# Side-chain requirements for a minibinder to an Acidiplasma HTH bat-type domain-containing protein

An exposed β-sheet offers a binder a mixed surface, with greasy side chains to cover and polar groups that need partners once water is displaced. The site on this Acidiplasma HTH bat-type domain-containing protein combined such a sheet, bearing Y29, F41 and Y43, with a loop at G66–F69 and a helix carrying I150, Y151 and V154. All structures and outcomes described here were computational predictions, and none was tested in the laboratory.

Target sequence: MYLINVKTKSSCSLSESTYNNDSKIILSYVGKTGKYFNSIFGYFAVNDDFKEKYHKDFNKIKFTAGKNFIAFSGNKRGHGIMNAIAENDAMPIFPFFSFTGLEHYFIVTYDKNSIEGIFNSISKSHNKIIEYDYVNLKSGDGILDISKKIYSMVHTLKITALERKLIKEALQNGYYEWPRTYSLQNIADEYGLSKPTVLFHIRNAEKKIIESILD

Starting binder, 67 residues: GVRELRRELDRLAREINVTVVFGEDFSFDSEEDAALFLESLISFLESLKENGNKSGVLYVPPFSLRS

Predicted starting complex, target first:
């Protein structure tokens, strides 16, 4: 059994609404209702400011707002992912995630040939593949391994936009290299922050990433 | 109440062959929020039932809806 991890960019209003902010969307269920549409249940994991932005791709959308959540459901125009899964006799593993302007999917298949088939089907759609990885889930513990992957992704959602920017700056410019070629002061100067402030956010991001790996 | 809504959700999910999973740390601040979320989910499952056979797993992740 193979678990496929897919990251895509598309013109989907849901993913676009998460670009350059802390909004995270959890899609608890997506079910095909036809070639072009899916029934969706989802909710906003971080804030409620974005309910007005999500209706453009929905044929009909319902929002339910509590004190601390916004849930939504409706029939949404698809962008090819559910078709790719169905065409290759694969199974979606929910939840799906939208954050940082990207869509994140887990897919399971029992046939190794479907891995290439799904990649090809997504590539023919209106999606740009940003990441496409798979792992062979050995017999006996496949469900546990899937649960660990979902748990890891849920914990990654806790990283703030600022934390993500600062840790990316650090990673891309040599802060983590031996010998170090980029200092906390360099990051602080780039973002107009104090060195202690930069360290605080980088340390928090590191902790969240470690937790997403180690449970 | 919330217990009755949870029973109705579980009954409806079984009827349409959908498994509903709440994550371990999933919680609501109030019974009012819990009731609203469960009602919206029941309404969604009723819509799935009306649209024909649906099956699979609906997963509500283990992190808080609070921010």
């Amino acid at each position: 059994m193979y678990l496929i991890n897919v990251k895509t960019k598309s013109s989907c209003s849901l993913s676009e609404s998460t670009y350059n902010n802390d909004s995270k969307i959890i899609l608890s269920y997506v079910g095909k209702t036809g070639k072009y549409f899916n029934s969706i249940f989802g909710y906003f994991a971080v804030n409620d400011d974005f309910k007005e932005k999500y209706h453009k791709d929905f044929n009909k959308i319902k929002f339910t707002a509590g004190k601390n959540f916004i849930a939504f459901s409706g029939n949404k125009r698809g962008h090819g992912i559910m078709n790719a899964i169905a065409e290759n006799d694969a199974m979606p593993i929910f939840p799906f995630f939208s954050f940082t302007g990207l869509e994140h999917y887990f897919i399971v298949t029992y046939d190794k040939n479907s891995i290439e088939g799904i990649f090809n089907s997504i590539s023919k759609s209106h999606n740009k593949i940003i990441e496409y990885d798979y792992v062979n889930l050995k017999s006996g513990d496949g469900i546990l391994d899937i649960s660990k992957k979902i748990y890891s992704m849920v914990h990654t959602l806790k990283i703030t936009a600022l934390e993500r920017k600062l840790i990316k700056e650090a990673l891309q410019n040599g802060y983590y290299e031996w010998p170090r070629t980029y200092s906390l002061q360099n990051i602080a100067d780039e973002y107009g922050l104090s060195k202690p402030t930069v360290l605080f956010h980088i340390r928090n991001a590191e902790k969240k990433i470690i937790e997403s790996i180690l449970d | 109440g919330v217990r009755e809504l949870r029973r109705e959700l579980d009954r409806l999910a079984r009827e349409i062959n959908v498994t509903v999973v709440f994550g371990e740390d999933f919680s609501f601040d109030s019974e009012e929020d819990a009731a609203l979320f469960l009602e919206s989910l029941i309404s969604f499952l009723e819509s799935l039932k009306e649209n024909g056979n649906k099956s699979g797993v609906l997963y509500v992740p283990p992190f808080s809806l609070r921010s």

Each variant was made from, and compared with, the best design up to that point, called the incumbent. Substitutions always refer to the binder.

## The sheet face around target F41

F44D replaced a phenylalanine in the binder's second helix that lay against target Y29, S39, I40, F41 and S73. The model predicted a much weaker interface. The variant could not be placed reliably, probably because a short, charged side chain covered little of this patch and was costly to strip of water.

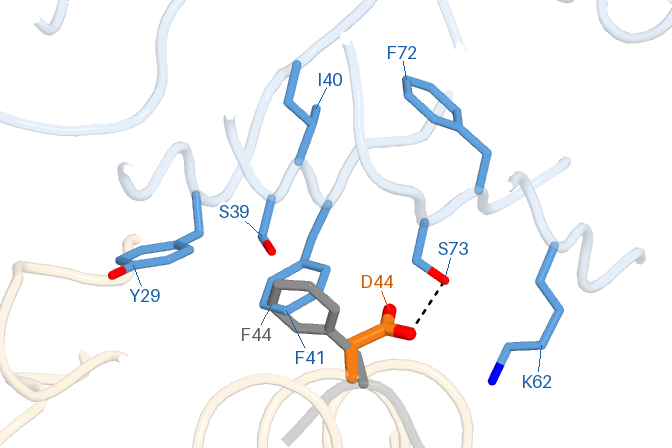
F44D among target Y29, S39, I40, F41 and S73, with the old side chain in gray, the new one in orange and target residues in blue. Dashes in these pictures mark polar contacts in a single prediction; the discussion ignores those that don't recur across predictions.

F26Y+F44I altered the same phenylalanine and a loop residue that grazed target Y43. With this pair, the binder was predicted to rank far below the incumbent. No dependable complex emerged. Isoleucine is hydrophobic but lacks a flat ring, a possible cause that could not be separated from the change at position 26.

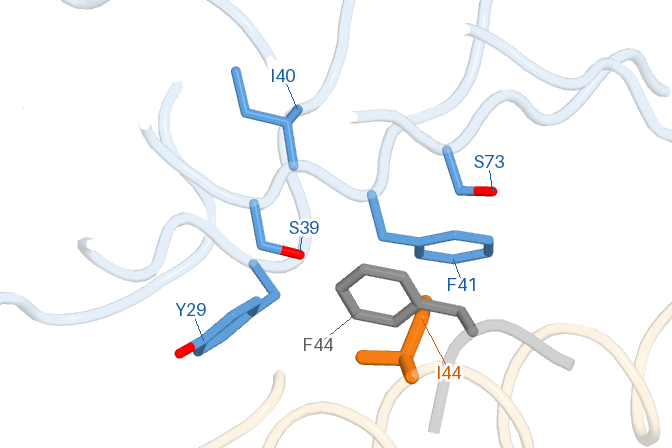
F44I beside target Y29, S39, I40, F41 and S73.

## The loop around target N68

In D33L+L58F, the original aspartate had rested against target G66, K67 and F69 and hydrogen-bonded to the backbone of K67 and N68, while the leucine had met target S28 and Y29. The variant was expected to lose much of its affinity. Its placement was uncertain. A leucine side chain cannot accept hydrogen bonds, although crowding by the new phenylalanine may also have contributed.

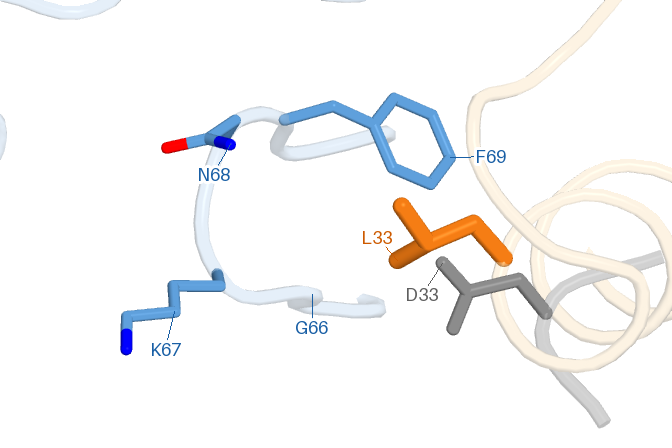
D33L at the target loop of G66, K67, N68 and F69.

D29N removed the charge from a binder loop residue that hydrogen-bonded to target N68. The result was a binder likely on par with the incumbent, and the substitution was not kept. The asparagine only brushed N68, suggesting that the original bond contributed little.

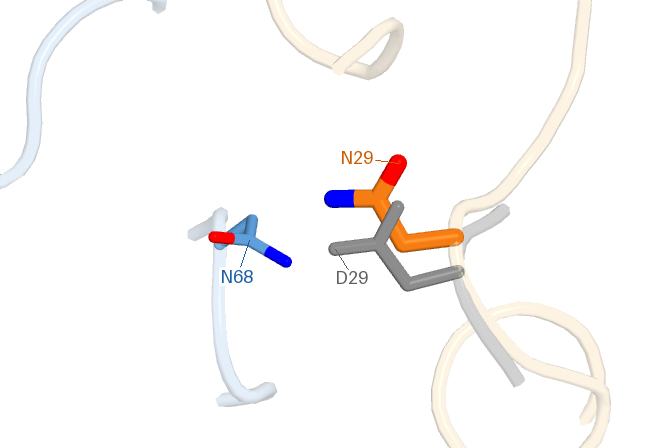
D29N next to target N68.

D33R+P62V changed the loop-binding aspartate and a proline that touched target V154. The computed effect was a large weakening of binding. Again, no binding geometry could be trusted. Arginine, like leucine, would be unable to accept hydrogen bonds from the loop backbone, but neither D33 substitution was tested alone.

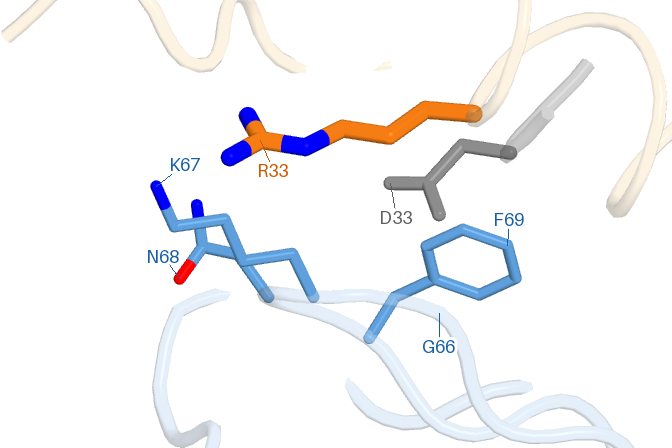
D33R with target G66, K67, N68 and F69.

## The paired strand and its surroundings

Y59V+L65V changed a tyrosine in the binder's second strand, which paired with the backbone of target S28 and contacted F94, P95 and I150, and a leucine that skimmed target A45 and N68. The model predicted a stronger interface, and this variant became the incumbent. V59 gave up I150 but kept the rest, while V65 reached target Y43. Binder P62 gained target Y151, and binder S55 lost its backbone bond to target Y29. Valine's preference for strands may have helped, though neither substitution could be credited individually.

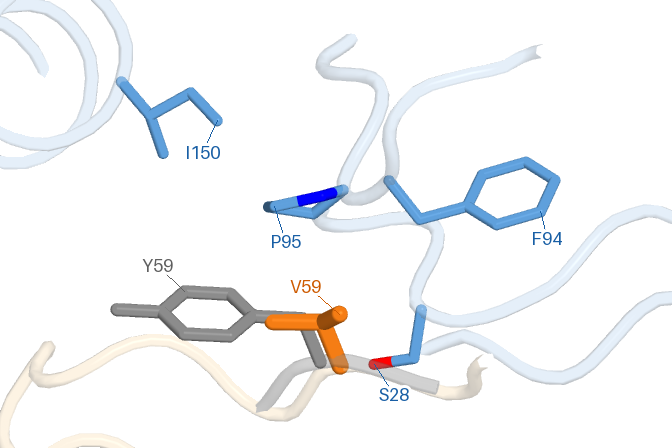
Y59V near target S28, F94, P95 and I150.

F44D+L58K put charges at the binder's central phenylalanine and at the leucine adjoining target S28 and Y29. With both, the design fell far below the incumbent in predicted binding. It had no credible placement. F44D had done as much alone in the starting design, so little could be learned about the lysine.

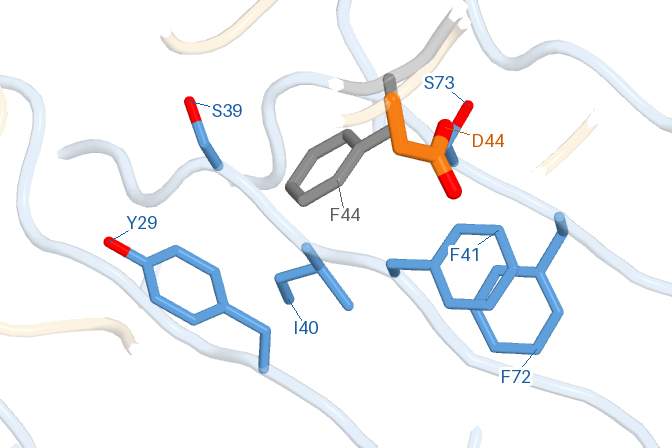
F44D with target Y29, S39, I40, F41 and S73, the variant laid onto the earlier design's pose.

L36F+P62E replaced a helical leucine touching target T64 and the proline resting on target Y151 and V154. This variant was expected to lose affinity. F36 only grazed target T64, A65 and F69, E62 found no consistent partner, and a hydrogen bond from binder S43 to target K62 disappeared. Both new side chains apparently fitted less closely, leaving their shares of the loss unresolved.

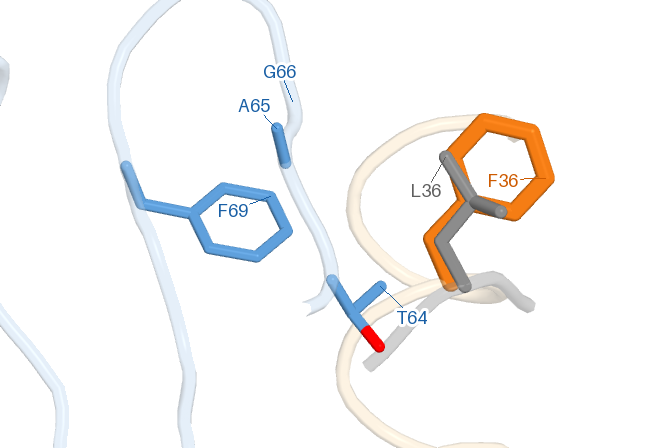
L36F beside target T64, A65, G66 and F69.

V60I enlarged a strand residue in contact with target Y43. This gave a binder predicted to match the incumbent, which stayed in place. Isoleucine still met Y43, and its extra carbon brought no evident advantage.

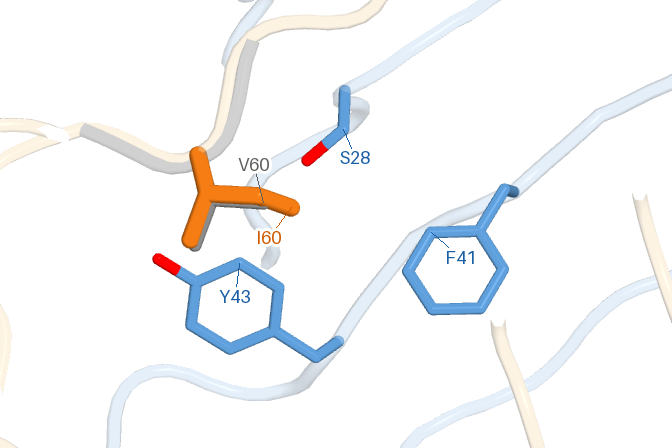
V60I with target S28, F41 and Y43.

L41W+V65N changed a binder leucine lying on target F41 and the valine touching target Y43. Together they weakened predicted binding. W41 kept F41 and reached target S28, but binder L58 lost target S28 and Y29, and N65 made only glancing contact with target A45 and N68. Binder V18 gained target Y29, while the bond to target K62 was lost. The bulky indole may have displaced L58, or the polar asparagine may have cost useful hydrophobic contact.

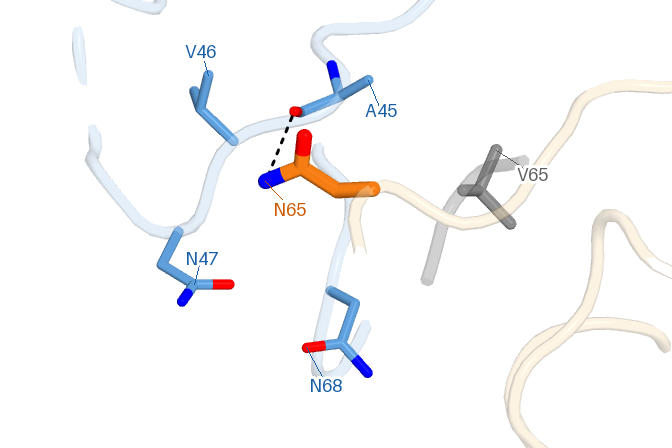
V65N near target A45, V46, N47 and N68, with the old binder laid onto the new pose.

## The sheet face and the flanking target helix

S40T+F44V altered a binder serine adjoining target T64 and the phenylalanine one turn along. The model predicted a greatly weakened interface. It found no convincing arrangement of the chains. Valine probably covered too little of the sheet, although two β-branched residues could also have strained the helix.

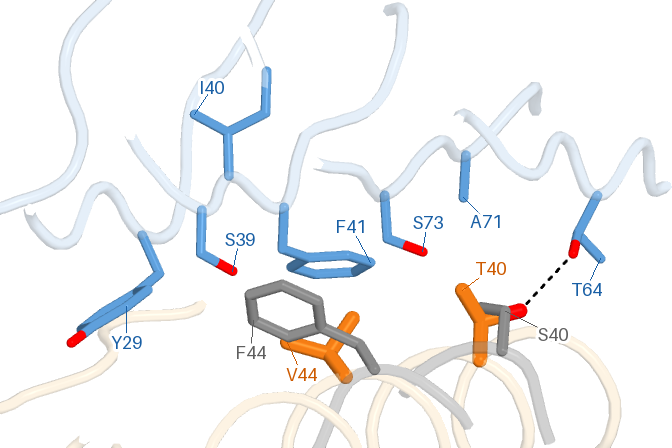
F44V and S40T with target Y29, F41, T64 and S73.

F44H exchanged the phenyl ring covering target Y29, F41 and their neighbors for a smaller, polar one. With it, the binder likely ranked below the incumbent, though less drastically than with F44D. Histidine retained target S39, I40, F41 and S73 and hydrogen-bonded to S73 and the I40 backbone, but lost Y29. The binder shifted: its T19 and V59 gained target L144 and Y151, respectively, while V60 left target Y43 and P61 left target I26 and P95. A flat ring seemed to preserve part of the fit, without the new hydrogen bonds compensating for the lost packing.

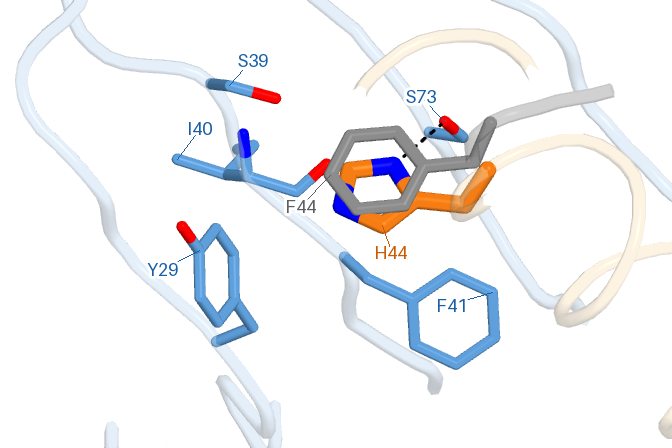
F44H among target Y29, S39, I40, F41 and S73.

V60L placed an isomer of isoleucine at the strand position touching target Y43. The variant was expected to gain affinity and became the incumbent. L60 kept that contact, while binder F26 settled against target Y43 and binder F28 against target F69. Since isoleucine had made no difference, leucine's more distant branch point may have let the neighboring rings fit better.

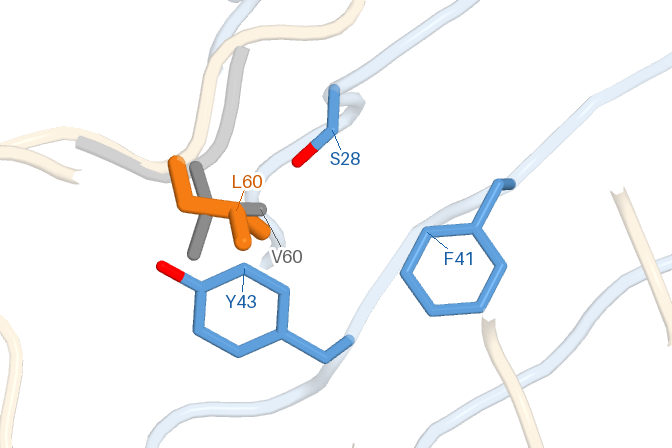
V60L with target S28, F41 and Y43.

S40A removed the hydroxyl from the binder serine beside target T64. The resulting binder was likely comparable to the incumbent and was not adopted. Alanine still touched T64, so the hydroxyl appeared dispensable, although binder L60 lost target Y43 for reasons the contacts did not explain.

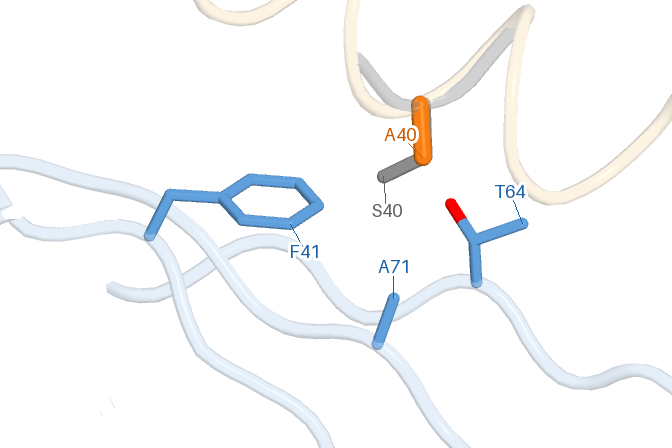
S40A near target F41, T64 and A71.

G23F+D29E changed a loop glycine with no stable target contact and the aspartate bonded to target N68. The pair strengthened predicted binding and was carried forward. F23 lay against target I150 and Y151, whereas E29 scarcely reached N68. Binder D33 gained a further hydrogen bond to N68, while binder F63 lost target I26 and binder V65 lost target F69. New hydrophobic coverage of the target helix was a plausible explanation, but G23F was not tested alone.

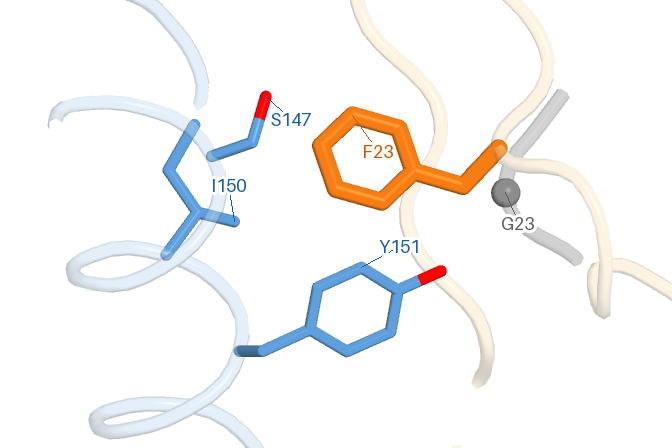
G23F beside target S147, I150 and Y151.

## Requirements of the site

The best design combined G23F+D29E+Y59V+V60L+L65V. It was predicted to bind far better than the starting design, with a confidently modelled interface.

Final binder: GVRELRRELDRLAREINVTVVFFEDFSFESEEDAALFLESLISFLESLKENGNKSGVLVLPPFSVRS

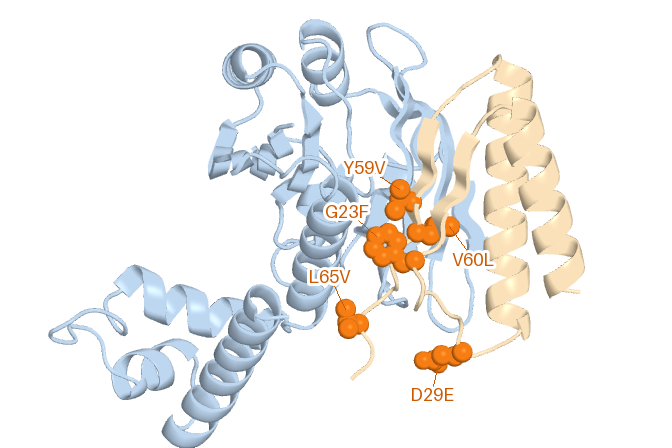
The final complex, with the target in pale blue, the binder in pale orange and side chains that differ from the start as orange spheres.

The predictions favored a large, nonpolar aromatic ring at binder position 44, with F37 and L41 helping to cover target F41. Aspartate at binder position 33 suited the backbone of the target's K67–N68 loop. Along the binder strand, the preferred design kept leucine at 58, valine at 59 paired with target S28, and leucine at 60 against target Y43. Binder F23 and P62 covered the target helix around Y151, although the evidence for them, as for D33 and V59, came from paired substitutions. Binder position 29 tolerated asparagine, and position 40 tolerated alanine.

The predictions argued most directly against charge or a polar ring at binder position 44. More tentatively, they disfavored aliphatic residues there, replacement of D33, added bulk at binder positions 36, 41 and 58, and polar side chains at 62 and 65.